# Fitting an antibody to a nucleotidyltransferase domain protein

The target is a polymerase beta nucleotidyltransferase domain-containing protein from unclassified Chloroflexota, possibly a single domain of it.

Target sequence: MRDALPKLSRRRRAALRARYGLASATLFGSAARGQLGPASDIDVAVRFSGPPKLRDLLDLERELEDAFDRDVDIVLQDSVKPRLRREIERSGVPLLP

Starting antibody Fv: VH: EVKLEESGGGLVQPGGSMKLSCATSGFDFYFNNMDWVRQSPEKGLEWVAEILNDGDSSATYYAESVKGRFTISRDDSKRRVYLQMNTLRAEDTGIYYCTGDPVGREWFEYWGQGTLVTVSA VL: DVVMTQTPLSLPVSLGNQASISCRSSQSFDPGNGDKVLHWYLQKPGQSPKLLIYKTSTRASGVPDRFSGSGSGTDFTLKISRVEAEDLGVYFCSQVYDDPYTFGSGTKLEIK

This is the structural model for those sequences.
Amino acid sequence: MRDALPKLSRRRRAALRARYGLASATLFGSAARGQLGPASDIDVAVRFSGPPKLRDLLDLERELEDAFDRDVDIVLQDSVKPRLRREIERSGVPLLP
Amino acid sequence: EVKLEESGGGLVQPGGSMKLSCATSGFDFYFNNMDWVRQSPEKGLEWVAEILNDGDSSATYYAESVKGRFTISRDDSKRRVYLQMNTLRAEDTGIYYCTGDPVGREWFEYWGQGTLVTVSA
Amino acid sequence: DVVMTQTPLSLPVSLGNQASISCRSSQSFDPGNGDKVLHWYLQKPGQSPKLLIYKTSTRASGVPDRFSGSGSGTDFTLKISRVEAEDLGVYFCSQVYDDPYTFGSGTKLEIK
Repeated sequence: MRDALPKLSRRRRAALRARYGLASATLFGSAARGQLGPASDIDVAVRFSGPPKLRDLLDLERELEDAFDRDVDIVLQDSVKPRLRREIERSGVPLLP
Repeated sequence: EVKLEESGGGLVQPGGSMKLSCATSGFDFYFNNMDWVRQSPEKGLEWVAEILNDGDSSATYYAESVKGRFTISRDDSKRRVYLQMNTLRAEDTGIYYCTGDPVGREWFEYWGQGTLVTVSA
Repeated sequence: DVVMTQTPLSLPVSLGNQASISCRSSQSFDPGNGDKVLHWYLQKPGQSPKLLIYKTSTRASGVPDRFSGSGSGTDFTLKISRVEAEDLGVYFCSQVYDDPYTFGSGTKLEIK
């Protein structure tokens, strides 16, 4: 059984932009393919409008975990290896449309 | 202590205009979502409008029944939210509540006492 | 729009007895893990609505433990284990996840 794709409410999307300067957030991996099992983590690639602090990354991860009620793994989209970056760009599902 | 206080309601004829105000205190106004919700015997509770802080500017959203006629706005320096209501109709009659909540919450956390708007000839 | 259907619309109850109120949504709220977008409000006579239960089952601050919420999918329930006079009023369910935000029609709790 495939789970529905994770999504964020309008209020949550606005909060993420306002609090963190979040420019984009993109699902990738099993969540983006609709193959998220009950215990699976959600993988999210992010970009910020400016350089983030480590505290901001930890707080963002926690806020996304609250929104989705499961573990979330965040990567910086511009810092991943090129093969993963291309996967995110081709097959990722935007959370902040 | 969080306080929300609506004002500006009253009697108005169809086609008229009215501006509601909501004075707020006791929370970080800049980061809160602010909404108007109305209540009538016919329709019960009905969400009307929302203003959000989305980082760069305030985004506004409206129920379809009021879109194009109502405008929500905010004045951060005065910690106030407004609802400009134009081209009023009888079905806009009701008690209008201002609601506020911390950014990102998905419920209506704080409610004012309401202000009555009556639209009749 | 997500329509929230409450039953019953009027619920007469004797003090000390249990009350149960149903809310059914016209579609499931599935942000990847279901059910945590349904909330309950109590409007006491002459007052504005006040948050009672959020995220389906979490009591708001100051709400007694005789109030409980449950449910999943499209079916949600508010229970009051021992009704007291201060519990009288109209109970509303709501969602603030899908646009437009919507409320149930309300359930008026009355003393028999």

HC and LC denote the antibody's heavy and light chains, each numbered sequentially. The site centres on the target's arginine-rich helix from R10 to Y20, flanked by the loop leading into it and the stretch around D66 and D69. Initially, target R10 forms salt bridges with HC E50 and LC D99, and target R11 with HC D35, E50 and D101.

All structures and binding effects described here come from prediction, not experiment. Each trial modifies the incumbent, the best design so far, and is judged against it.

## The CDR3 loops and the basic helix

Trial 1 makes HC V103→F. This CDR-H3 valine rests against target A15, and its backbone hydrogen-bonds to R19. The predicted effect is strongly negative. No reliable binding arrangement emerges, perhaps because a broad, rigid ring cannot fit so close to the helix.

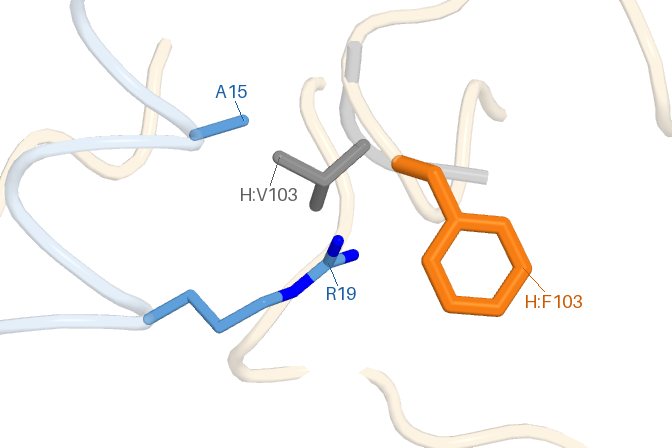
HC V103→F beside target A15 and R19, with the old side chain gray, the new one orange and target residues blue. In every panel, a dashed line is a polar contact in that particular model; a bond that most other predictions lack is treated as absent in the text.

Trial 2, LC Y101→T, replaces a CDR-L3 tyrosine that lies against target R10 and hydrogen-bonds to it. The modelled interface deteriorates sharply, leaving the antibody's placement uncertain. Threonine retains a hydroxyl but probably lacks the reach and flat surface needed to support the arginine.

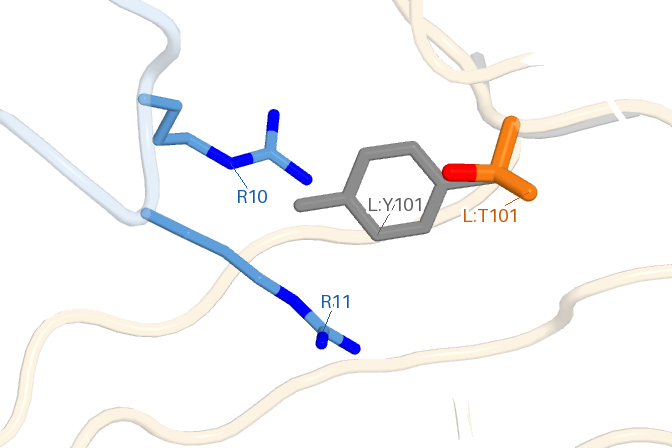
LC Y101→T with target R10 and R11, the variant superimposed on the earlier design's pose.

Trial 3 tests HC D101→S in CDR-H3, where the aspartate forms a salt bridge with target R11. The substitution is predicted to stabilize the complex and enters the incumbent. Serine hydrogen-bonds to R11, LC P31 gains contact with target L5, and HC N33 loosens against R11. Since HC D35 and E50 already balance the arginine's charge, a neutral partner may relieve crowding among the acids.

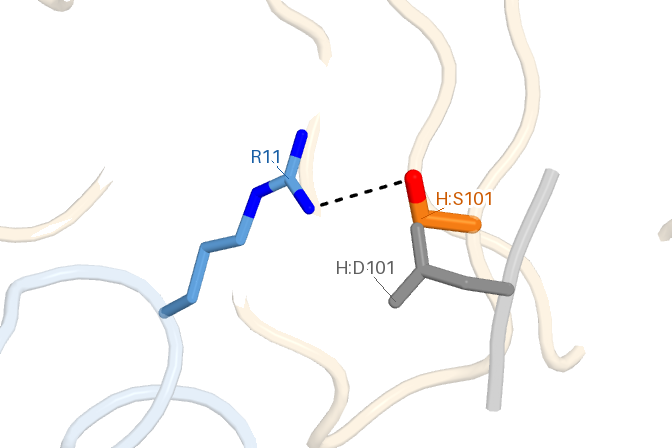
HC D101→S next to target R11.

## The arginine pockets and the CDR-L1 edge

Trial 4 combines HC D35→L + LC G32→N. The aspartate pairs with target R11, while the CDR-L1 glycine only grazes target F68 and D69. The predicted effect is very negative, with no dependable model of the complex. Putting hydrocarbon in place of the arginine's counter-charge is a plausible cause, although the asparagine may contribute.

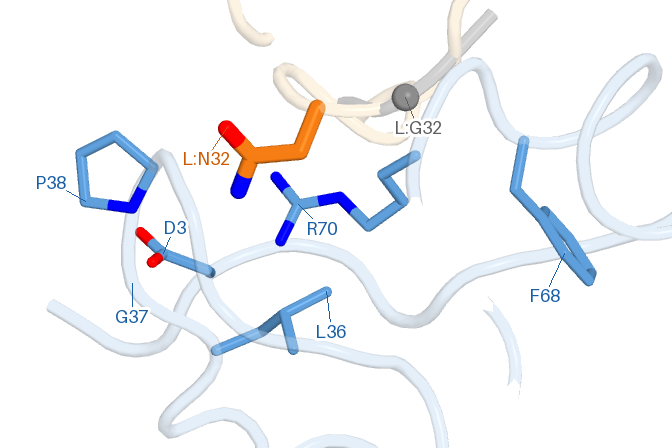
LC G32→N with target D3, L36, G37, P38, F68 and R70.

Trial 5 makes LC G32→S + LC K55→F. In the incumbent, the glycine is marginally in contact with target F68 and D69, as the CDR-L2 lysine is with D66. The modelled interface deteriorates. Serine merely brushes A67 and F68, and phenylalanine finds no lasting partner. LC K36 trades its salt bridge with target D69 for a hydrogen bond to the D66 backbone, and LC P31 leaves target A4 and L5. This acidic edge may suit lysine better than an aromatic ring.

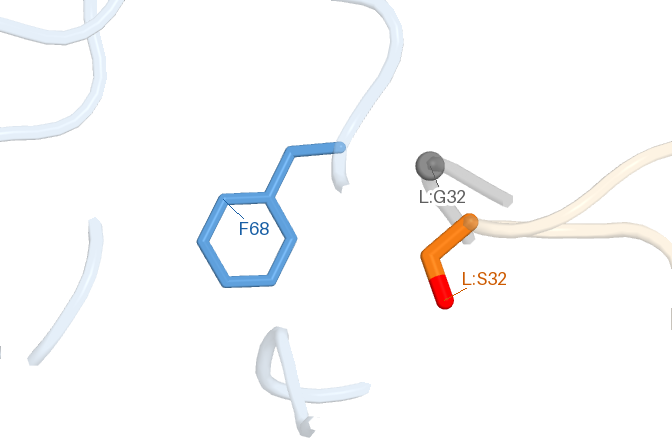
LC G32→S near target F68.

In trial 6, HC D54→N + LC D99→K alters a CDR-H2 residue touching target A14 and a CDR-L3 residue salt-bridged to R10. The pair is predicted to destabilize the complex severely, and no convincing pose remains. Lysine would repel the arginine that aspartate attracted, though the two substitutions cannot be separated here.

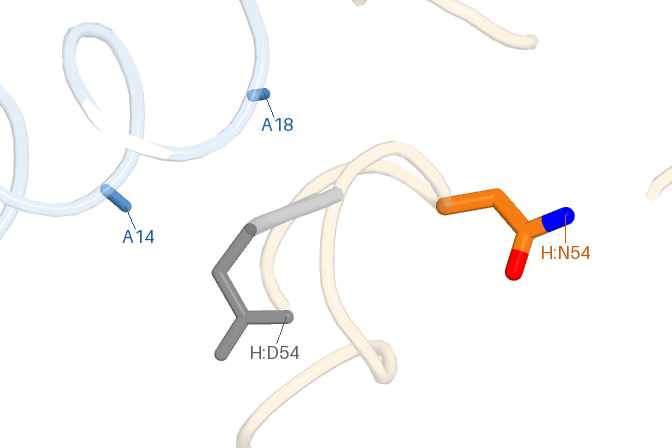
HC D54→N with target A14 and A18, the variant overlaid on the earlier design's pose.

Trial 7 is HC F108→I + LC N33→T. The phenylalanine lies at the fringe of target R11; the asparagine contacts target A67 and hydrogen-bonds to its backbone. The predicted effect is neutral, so the incumbent stays. Isoleucine remains peripheral, threonine loses the hydrogen bond, and LC P31 leaves target L5. These losses may be offset by new contacts from HC W47, LC D30 and LC Y101 to target R10, K7 and R11, respectively.

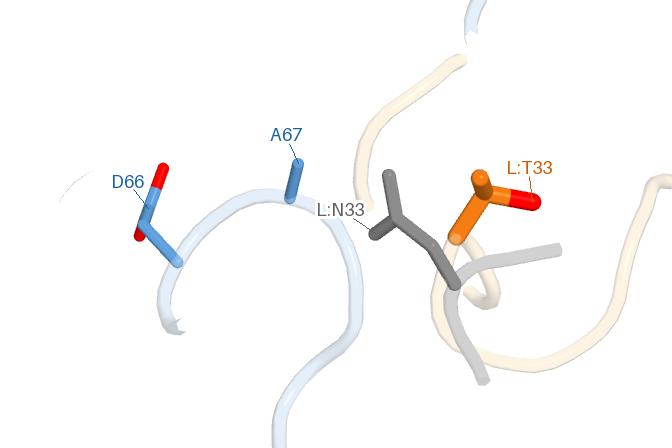
LC N33→T beside target D66 and A67.

Trial 8 introduces HC N33→L + LC D99→W, replacing a CDR-H1 residue that skims target R11 and, again, the acidic partner of R10. The modelled interface deteriorates greatly, with no trustworthy docking. Both trials that remove LC D99 thus end alike, suggesting that its charge matters, though each includes a second substitution.

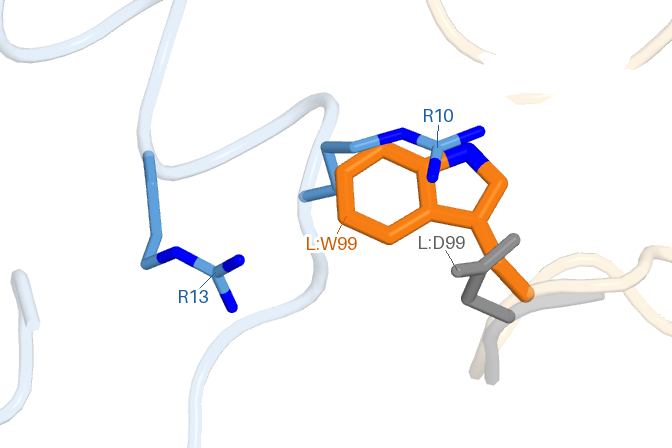
LC D99→W with target R10 and R13, the variant placed on the earlier design's pose.

## The flanks of the site and CDR-H2

Trial 9 pairs HC V103→A + LC G32→F. Valine contacts target A15 and, through its backbone, R19; glycine hardly reaches F68 and D69. The predicted effect is positive, and both substitutions are carried forward. Alanine keeps the A15 contact without the R19 hydrogen bond, while phenylalanine settles among target L5, P6, L36 and F68. Covering this hydrophobic patch probably outweighs the loss of hydrogen bonds from HC S101 to target R11 and LC Y97 to target K7, but alanine's share is unknown.

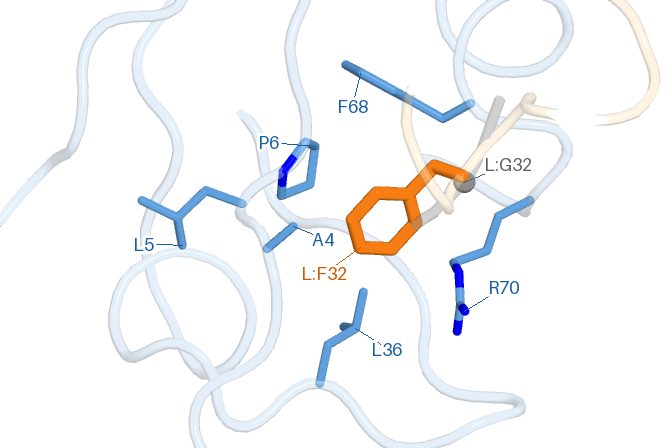
LC G32→F among target A4, L5, P6, L36, F68 and R70.

Trial 10 makes HC D54→N + HC G104→R. The aspartate touches target A14, and the CDR-H3 glycine sits in light contact with R11, R12 and A15. For this pair the predicted effect is strongly negative. Asparagine holds no steady contact, the new arginine approaches target R19, and HC L52 withdraws from target R10 and R11. Adding positive charge while removing negative charge is probably unfavorable opposite such a basic helix.

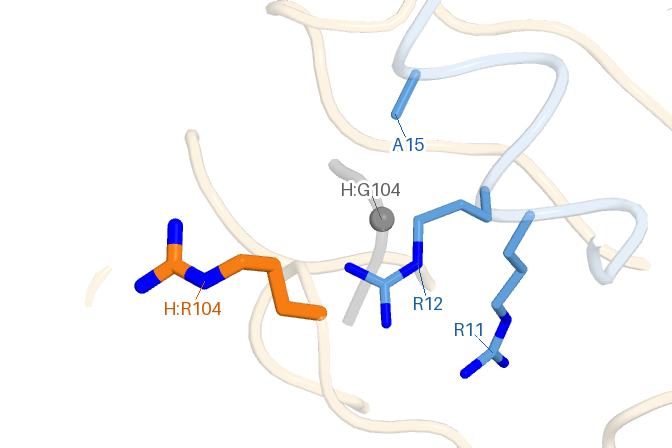
HC G104→R with target R11, R12 and A15.

Trial 11, HC F108→W + LC Y101→S, changes the phenylalanine bordering target R11 and the tyrosine supporting R10. It is predicted to destabilize the complex. Tryptophan stays peripheral, serine has no persistent target contact, and HC A103 loses target A15. As with threonine earlier, a short hydroxyl side chain seems unable to replace the tyrosine.

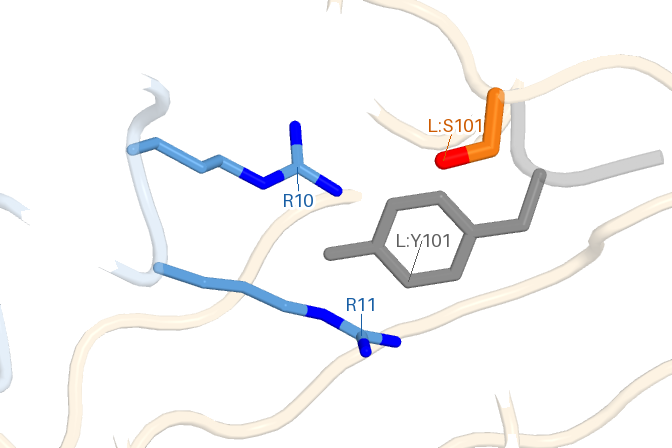
LC Y101→S near target R10 and R11.

Trial 12 tests HC D54→S + LC F32→K, altering the contacts with target A14 and with the hydrophobic patch. The modelled interface deteriorates. The antibody shifts, serine disengages, lysine only grazes target F68, and HC L52 loses target R10, R11 and A14. A charged side chain is probably a poor cover for the patch, though the CDR-H2 change could also be responsible.

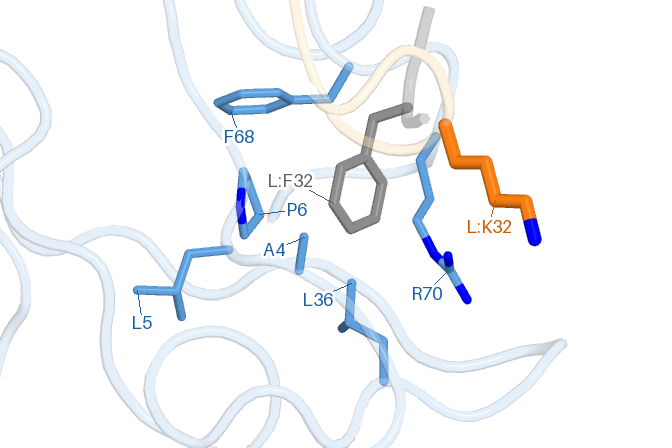
LC F32→K with target A4, L5, P6, L36, F68 and R70.

Trial 13 is HC D54→W + HC G55→D, at neighbours that respectively contact target A14 and skirt A18. A large destabilization is predicted. Tryptophan finds no stable contact, the new aspartate stays marginal to A18, and HC L52 again leaves target R10 and R11. Moving the acid along by one position apparently does not compensate, and replacing glycine may also strain the loop.

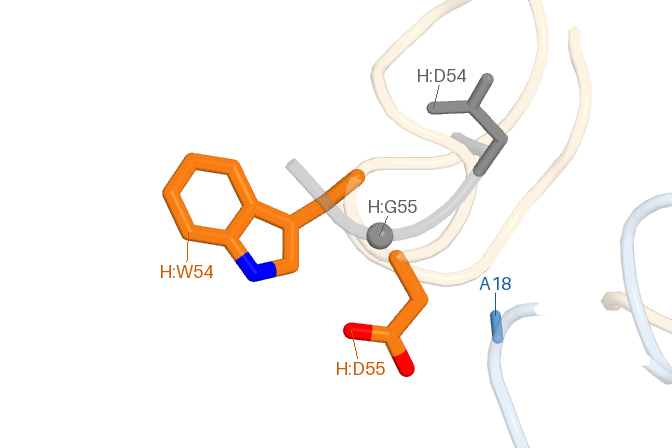
HC D54→W + HC G55→D near target A18, the previous binder superimposed on the new pose.

## The far end of the helix and the target's N-terminus

Trial 14 combines HC N33→S + HC A103→M, whose original residues contact target R11 and A15, respectively. The modelled interface improves greatly, and this variant becomes the incumbent. Serine still touches R11, while methionine extends from A15 to R19 and E63. HC F31 now meets target R19, and HC D54 gains contact with target R17 and a backbone hydrogen bond with A18. A long, flexible side chain plausibly bridges the two target helices, although serine may also help the loops settle.

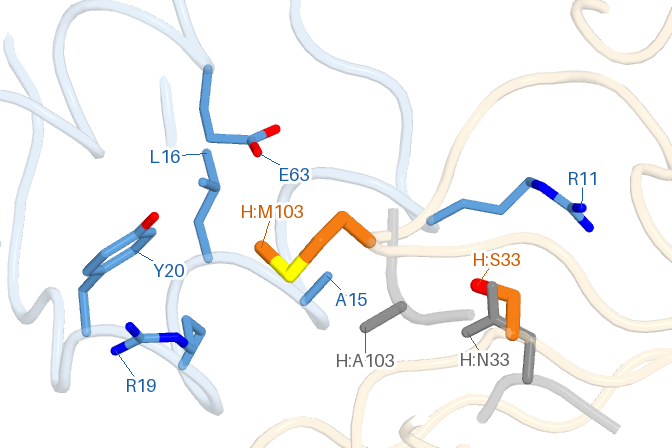
HC N33→S + HC A103→M with target R11, A15, L16, R19, Y20 and E63.

Trial 15 makes HC M103→V alone, restoring the starting residue in place of the methionine that spans target A15, R19 and E63. The predicted effect is sharply negative. Valine contacts A14 and A15 and recovers the backbone hydrogen bond to R19, but misses E63, while HC F31 loses target A18 and R19. This isolates methionine's advantage over valine, which probably lies in its reach. The earlier phenylalanine result suggests that bulk alone is insufficient.

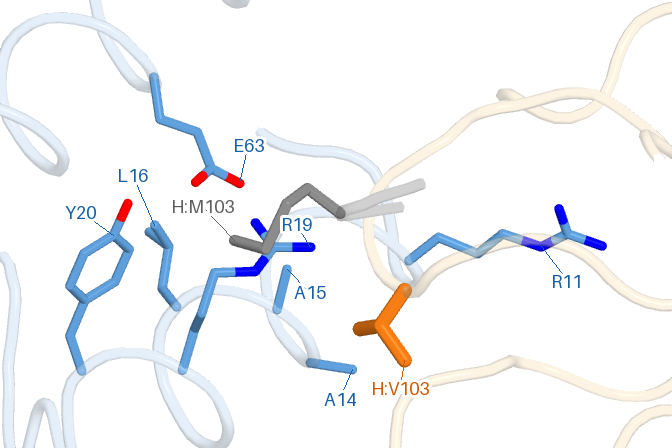
HC M103→V with target R11, A14, A15, L16, R19, Y20 and E63.

Trial 16, LC P31→G, removes a CDR-L1 proline resting against target A4. The modelled interface is essentially unchanged, and the incumbent is retained. Glycine makes only faint contact with A4, implying that this outer contact contributes little.

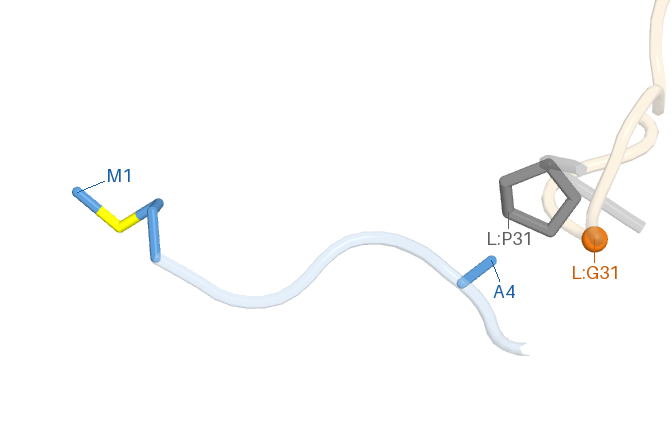
LC P31→G beside target M1 and A4.

## The complete interface

The best design is that of trial 14, carrying HC N33→S + HC D101→S + HC V103→M + LC G32→F. Its interface is modelled with confidence, and its predicted binding is far better than that of the starting antibody.

Final sequences: VH: EVKLEESGGGLVQPGGSMKLSCATSGFDFYFNSMDWVRQSPEKGLEWVAEILNDGDSSATYYAESVKGRFTISRDDSKRRVYLQMNTLRAEDTGIYYCTGSPMGREWFEYWGQGTLVTVSA VL: DVVMTQTPLSLPVSLGNQASISCRSSQSFDPFNGDKVLHWYLQKPGQSPKLLIYKTSTRASGVPDRFSGSGSGTDFTLKISRVEAEDLGVYFCSQVYDDPYTFGSGTKLEIK

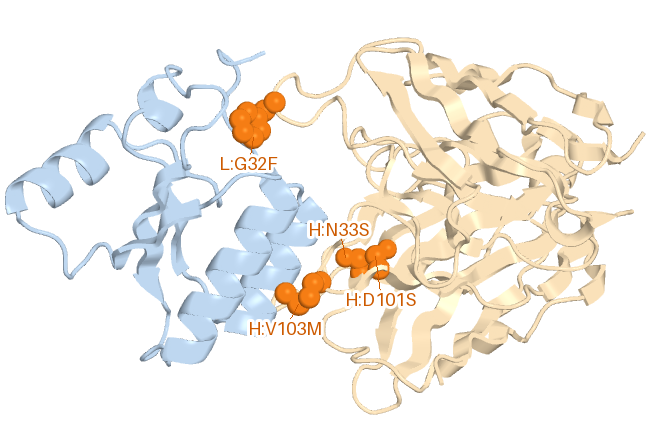
The final complex, with the target pale blue, the antibody pale orange and side chains that differ from the start shown as orange spheres.

The predictions favor a binder that holds target R10 and R11 with acids at HC 35, HC 50 and LC 99, supported by tyrosine at LC 101 and a small, neutral hydrogen-bonding residue at HC 101. On the flanks, they favor flexible methionine at HC 103, reaching target A15, R19 and E63, and an aromatic ring at LC 32, covering target L5, P6, L36, I42 and F68. Aspartate at HC 54 and lysine at LC 55 appear worth keeping, although they, like HC D35 and LC D99, are only ever replaced in paired substitutions.

The models argue against adding positive charge opposite the basic helix, replacing the arginines' acidic partners with hydrophobic residues, shortening LC Y101, or putting a rigid ring at HC 103.